A binder for this site on the lipocalin-like domain-containing protein from Mucilaginibacter has to cover aliphatic and aromatic side chains spread across strands and loops, while accommodating the acidic and hydroxyl groups among them. Burying nonpolar surface is generally favorable, but burying a polar group without a partner is costly. All structures and binding outcomes here are computed predictions, and none comes from an assay.

Target sequence: MKKVYGFLFMAVILFAAGCKQDPLVVPAYLQNAKLIGKWYLKELVITQEDGTTSPPLTDFTDKDYFDFKTGNAATYSSTIYGSTYEGYYSANSQNTPNTLSFKSGSLLLRYDIYSLDPLGNLVLDETIVDTDSGFPATTYYRYTYNKTL

Starting minibinder, 74 residues: GRRFTLEDLREEYPMLYRILLFGLDDDEDAARAVFDADDDLDDAEAAFRAIVRYFAERGDRAASIFSHVLRVRR

The starting design, which meets the target mainly through helices 2 and 5, is the first baseline. Each candidate is made from the current baseline and compared with it.

## Candidate 1: two loop asparagines

The pair p.Tyr13Asn/p.Arg74Asn is expected to leave affinity about the same. Binder Tyr13 grazes target Thr79, Ile80 and Gly82, whereas Asn13 hydrogen-bonds to the Thr79 backbone. Binder position 74 loses its faint contact with target Ser106. Elsewhere, binder Val69 gains target Ile80 and binder Phe22 loses target Pro55. These exchanges may cancel, and neither mutation is kept.

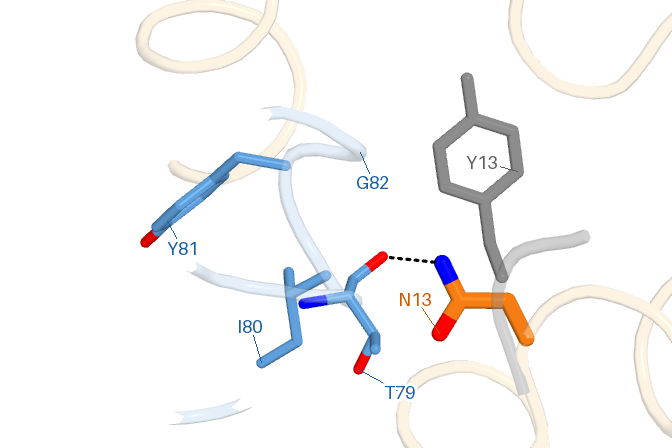
Close-up of p.Tyr13Asn, with the old side chain gray, the new one orange, and target Thr79, Ile80, Tyr81 and Gly82 blue. Each close-up shows one of several predicted models, with close polar atoms joined by dashes; only those that persist from model to model count as bonds in the text.

## Candidate 2: aspartate at 72

In helix 5, p.Val72Asp is expected to reduce affinity. The valine rests against target Tyr81 and Leu107, while the variant cannot be placed reliably. A carboxylate probably pays too much to shed water in this nonpolar patch.

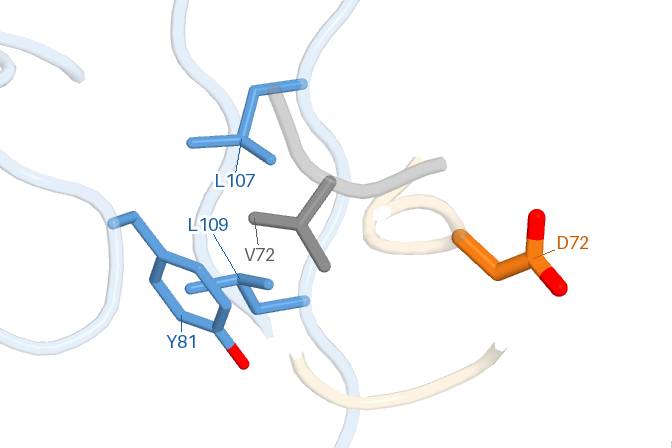
The p.Val72Asp variant laid onto the earlier design's pose, beside target Tyr81, Leu107 and Leu109.

## Candidate 3: tyrosine at 15

Reduced affinity is predicted for p.Met15Tyr in helix 2. Methionine lies against target Asp59 and Phe60, and with tyrosine no dependable binding mode emerges. A rigid ring may not fit where a flexible chain does.

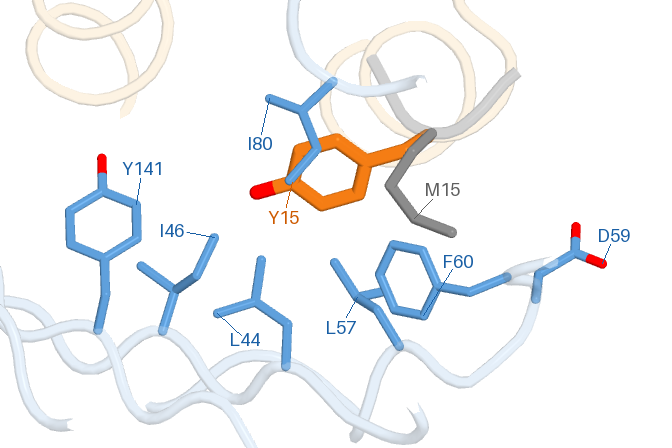
Mutation p.Met15Tyr near target Leu57, Asp59, Phe60 and Ile80.

## Candidate 4: phenylalanine at 69

With p.Val69Phe, expected affinity is essentially unchanged. This helix 5 position trades target Tyr81 for Ile80 and Tyr141, and binder Arg71 gains a salt bridge to target Asp130. However, binder Met15 leaves target Asp59, and binder His68 loses its hydrogen bond to target Tyr81. The ring seems only to redistribute contacts, so valine stays.

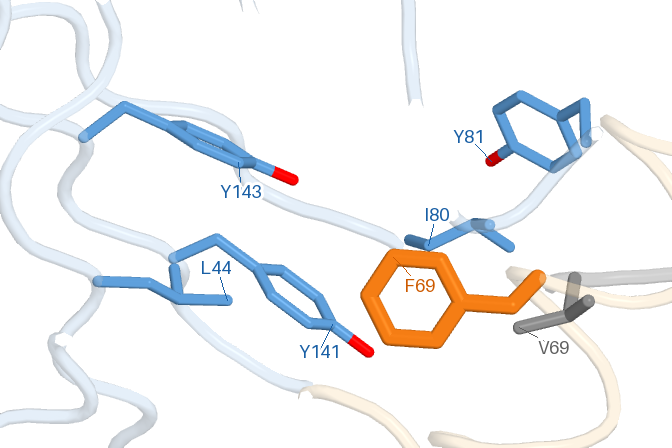
Mutation p.Val69Phe among target Ile80, Tyr81 and Tyr141.

## Candidate 5: positions 16 and 72

Together, p.Leu16Phe/p.Val72Ile are expected to reduce affinity. In the baseline, Leu16 on helix 2 meets target Ile80, and binder Val72 meets target Tyr81 and Leu107. The variant's placement is uncertain. Both side chains grow, which suggests crowding, but neither can be blamed alone.

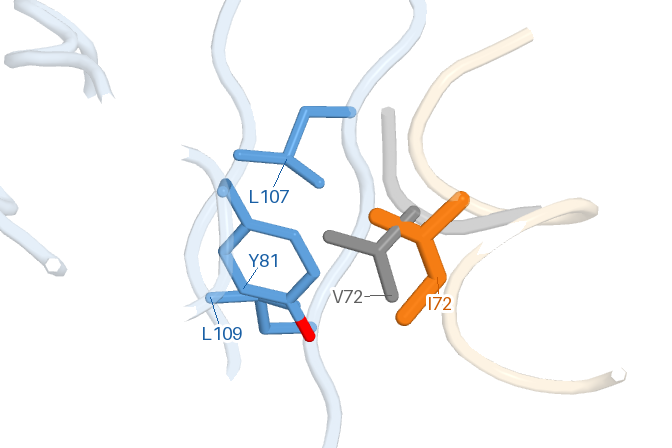
The p.Val72Ile mutation with target Tyr81, Leu107 and Leu109.

## Candidate 6: tryptophan at 71

The helix 5 mutation p.Arg71Trp is predicted to reduce affinity. The arginine has no persistent target partner, and the variant yields no trustworthy complex, so the contacts do not explain the loss.

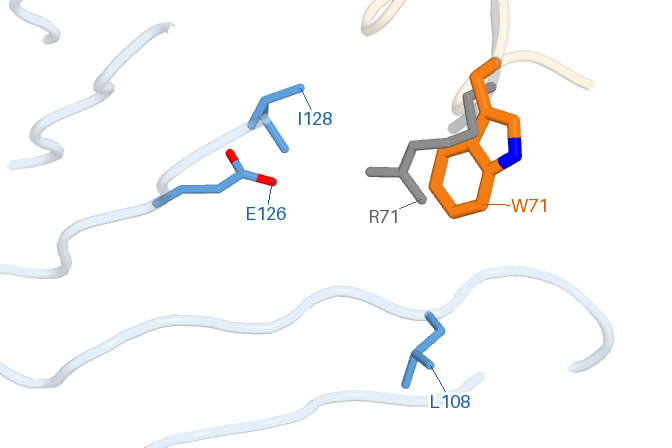
Mutation p.Arg71Trp near target Leu108, Glu126 and Ile128.

## Candidate 7: positions 18 and 22

Affinity is expected to fall with p.Arg18Glu/p.Phe22His, both in helix 2. Binder Arg18 lies on target Leu57 and pairs with Asp59, while binder Phe22 covers target Thr53, Ser54 and Pro55. The variant finds no well-defined position. Repulsion from target Asp59 is a plausible cause, though the smaller, more polar ring could also contribute.

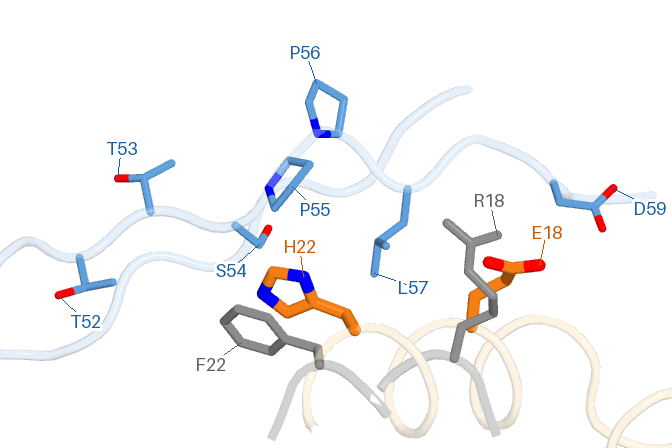
Mutations p.Arg18Glu/p.Phe22His along target Thr53, Ser54, Pro55, Leu57 and Asp59.

## Candidate 8: tyrosines at 61 and 73

The double mutation p.Arg61Tyr/p.Arg73Tyr is expected to reduce affinity. At one end of helix 5, Arg61 contacts target Phe135 and Ala137. At the other, Arg73 leans on target Tyr81 and hydrogen-bonds to its backbone. The tyrosine variant has no reliable bound structure, and the two effects cannot be separated.

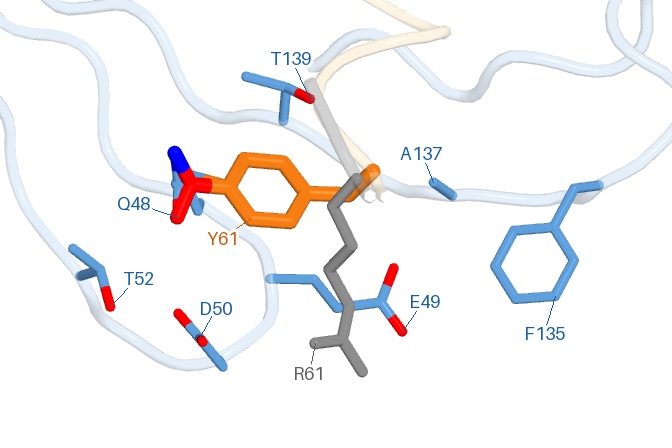
The p.Arg61Tyr mutation near target Gln48, Glu49, Phe135 and Ala137.

## Candidate 9: valine at 73

On its own, p.Arg73Val lowers predicted affinity. How this variant sits is unresolved, but a valine side chain cannot donate arginine's hydrogen bond to the target Tyr81 backbone. A need for a long, flexible donor would also fit the tyrosine result.

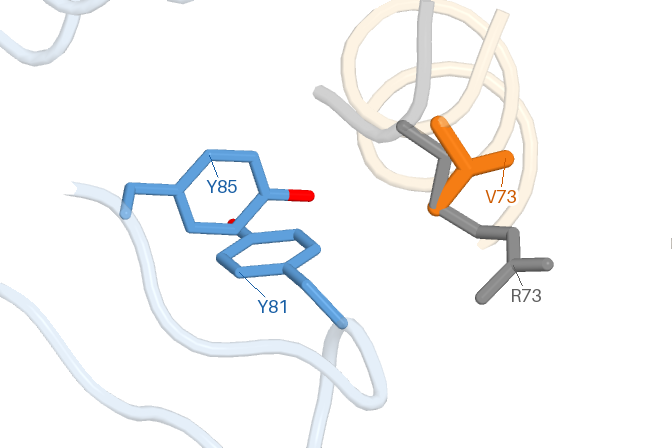
Mutation p.Arg73Val beside target Tyr81 and Tyr85.

## Candidate 10: leucine at 59

A reduction in affinity is expected from p.Gly59Leu. This loop glycine only brushes target Phe135, and the leucine variant has no convincing placement. The contacts explain little, although the loop may need backbone angles that glycine adopts most easily.

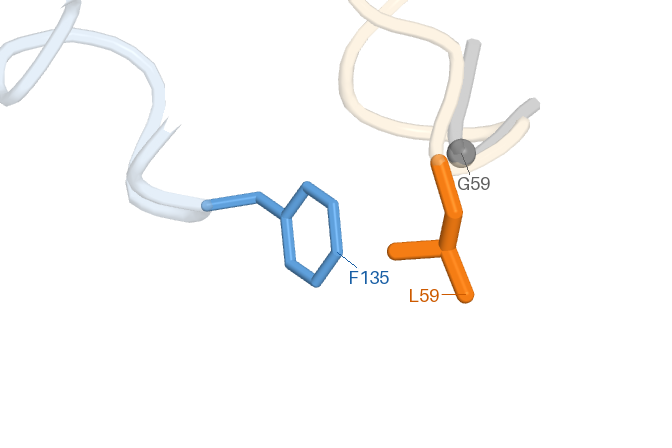
Mutation p.Gly59Leu next to target Phe135.

## Candidate 11: threonine at 64

The mutation p.Ser64Thr is expected to reduce affinity. Serine, on helix 5, sits against target Asp130 and hydrogen-bonds to target Thr139. Threonine retains a hydroxyl, yet the complex becomes uncertain. Its extra methyl may lack room, or its branching may suit the helix poorly.

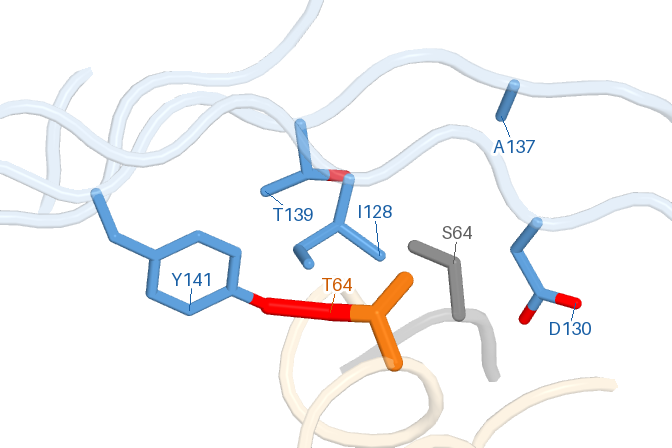
Mutation p.Ser64Thr among target Asp130, Thr139 and Tyr141.

## Candidate 12: isoleucine at 16

Predicted affinity holds steady with p.Leu16Ile. Both isomers contact target Ile80, suggesting that this nonpolar contact tolerates a change in branching. The starting design remains the baseline.

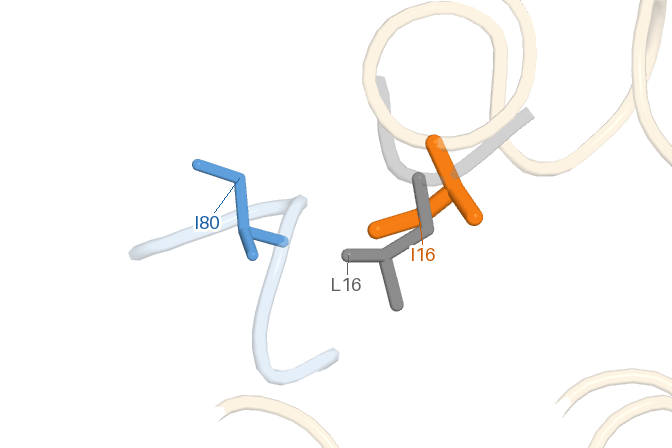
Mutation p.Leu16Ile beside target Ile80.

## Candidate 13: tryptophan at 22

On helix 2, p.Phe22Trp is expected to enhance affinity greatly. Tryptophan keeps phenylalanine's contacts with target Thr53, Ser54 and Pro55 and extends to Ile46, Gln48 and Thr52. Binder Arg71 also gains a salt bridge to target Asp132. The larger indole probably helps by spanning the target's loop and the adjoining strand. This candidate becomes the baseline.

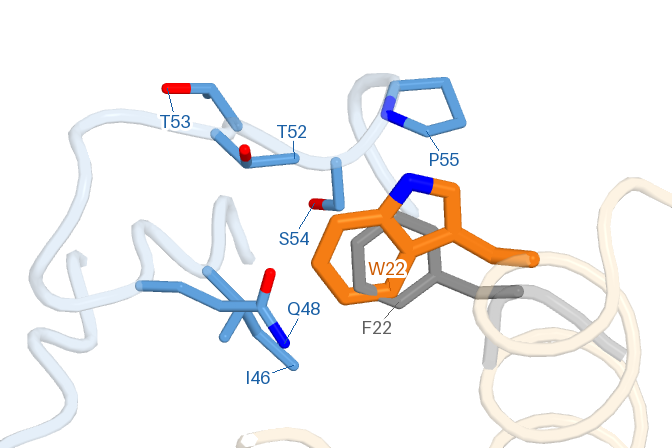
Mutation p.Phe22Trp with target Ile46, Gln48 and Thr52 through Pro55.

## Candidate 14: proline at 61

Enhanced affinity is expected from p.Arg61Pro. In the current baseline, Arg61 forms a salt bridge with target Glu49 and touches Phe135 and Ala137. Proline retains only Phe135, and binder Ser67 loses a hydrogen bond to target Asp130, so contacts do not account for the gain. Proline often suits the start of a helix and may stiffen helix 5 there. It is carried forward with Trp22.

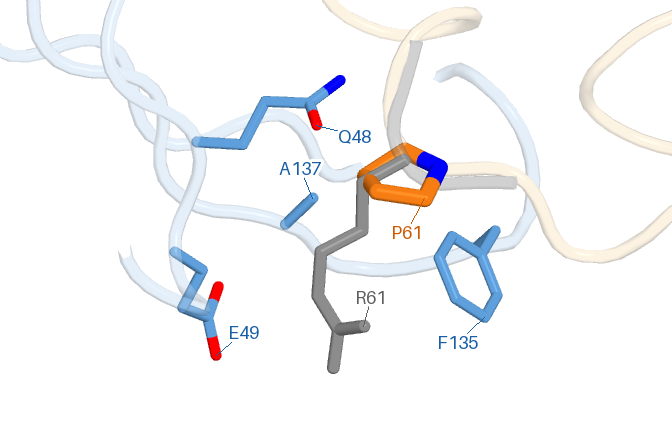
Mutation p.Arg61Pro near target Gln48, Glu49, Phe135 and Ala137.

## Candidate 15: valine at 44

In helix 4, p.Ala44Val is predicted to reduce affinity. Neither residue makes lasting contact with the target. The effect may be indirect, through valine's lower helix propensity or altered packing within the binder.

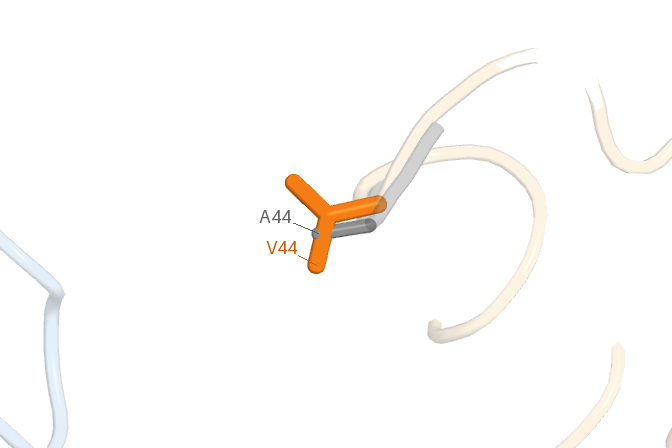
Mutation p.Ala44Val, with no target residue close enough to be drawn.

## Candidate 16: leucine at 72

Expected affinity drops sharply with p.Val72Leu. Leucine keeps valine's contacts with target Tyr81 and Leu107 and adds Leu109, while binder His68 gains target Tyr141. These added contacts do not explain the loss. Taken with the aspartate and the paired isoleucine mutation, the result suggests a spot suited to a small nonpolar residue.

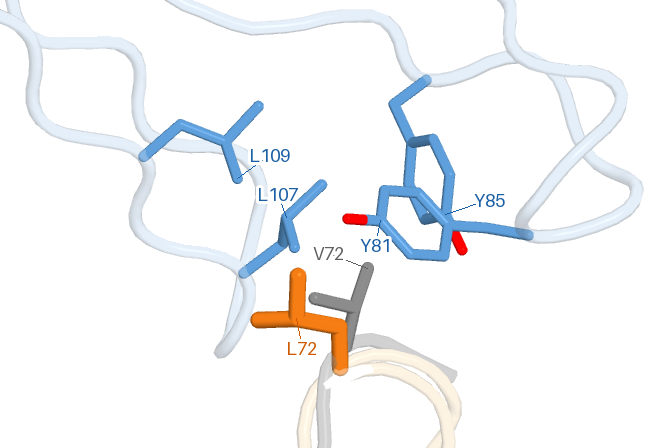
Mutation p.Val72Leu among target Tyr81, Tyr85, Leu107 and Leu109.

## Candidate 17: tyrosine at 65

The mutation p.Ile65Tyr is expected to reduce affinity severely. Isoleucine on helix 5 meets target Ile46, whereas the variant has no credible docked arrangement. A long ring with a polar tip is probably hard to bury against this strand.

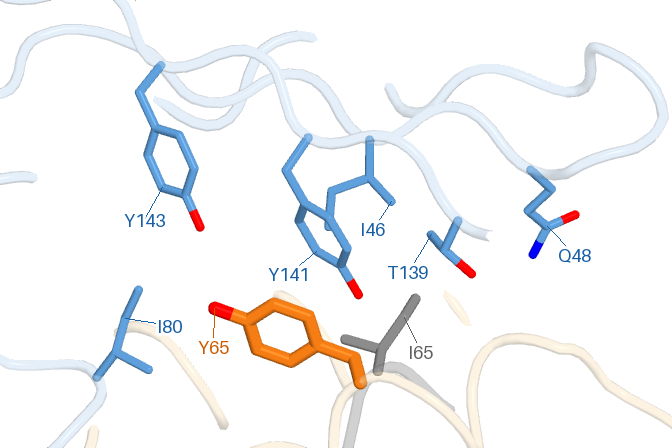
Mutation p.Ile65Tyr near target Ile46, Gln48, Thr139 and Tyr141.

## Candidate 18: positions 12 and 64

The combination p.Glu12Thr/p.Ser64Gly is expected to enhance affinity. On helix 1, position 12 loses a marginal contact with target Thr79. Binder Gly64 gives up serine's hydrogen bond to target Thr139 and only skims Asp130, Ser133 and Tyr141. Meanwhile, binder Pro61 reaches target Gln48, and binder Ser67 regains its hydrogen bond to target Asp130. Less bulk at 64 may let the helix settle closer, consistent with the threonine result, but neither mutation is tested alone. Both are kept.

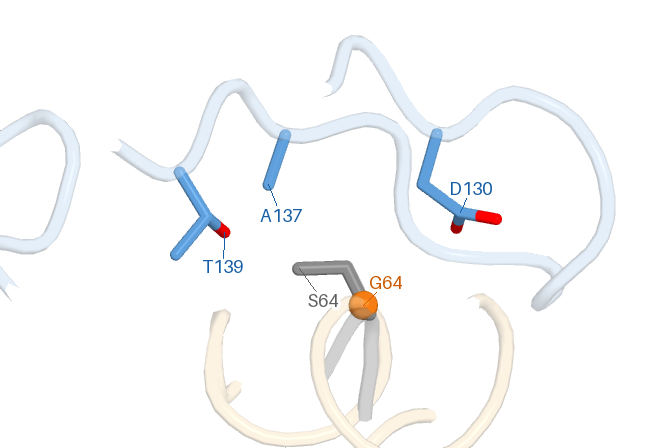
The p.Ser64Gly mutation with target Asp130, Ala137 and Thr139.

## The resulting design

Candidate 18 is the best design overall. It carries p.Glu12Thr/p.Phe22Trp/p.Arg61Pro/p.Ser64Gly and is expected to have far higher affinity than the start, with a confidently predicted interface.

Final sequence: GRRFTLEDLRETYPMLYRILLWGLDDDEDAARAVFDADDDLDDAEAAFRAIVRYFAERGDPAAGIFSHVLRVRR

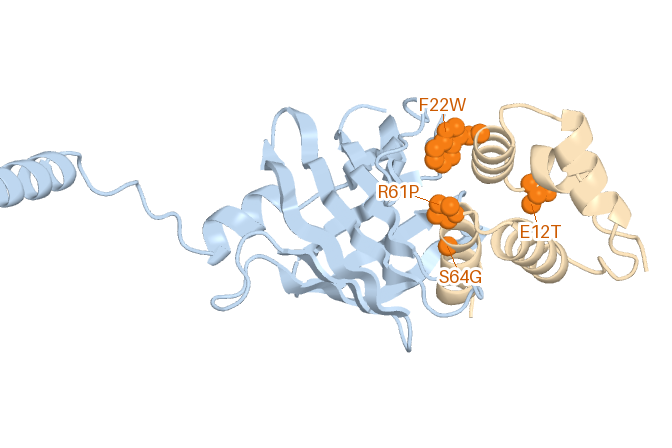
The whole final complex, with the target pale blue, the binder pale orange and side chains that differ from the start as orange spheres.

On binder helix 2, the predictions favor a large aromatic at 22, where tryptophan covers target Ile46, Gln48 and the Thr52 to Pro55 loop. Binder Met15, Leu16 and Ile19 supply nonpolar packing across target Ile46, Leu57, Phe60 and Ile80, with isoleucine also tolerated at 16. Binder Arg18 provides a positive charge for target Asp59.

On helix 5, they favor proline at 61, glycine at 64 (in combination with Thr12), isoleucine at 65 and valine at 72. Position 69 accepts valine or phenylalanine. Hydrogen bonds complete this face, from binder Ser67 to target Asp130, binder His68 to target Tyr81 and Glu126, and binder Arg73 to the target Tyr81 backbone.

The predictions disfavor extra bulk or negative charge at binder position 72, tyrosine at 15 or 65, threonine at 64, valine at 73, and glutamate at 18 paired with histidine at 22. They also argue against enlarging binder Ala44, Gly59 or Arg71, even though these lie outside the main contacts.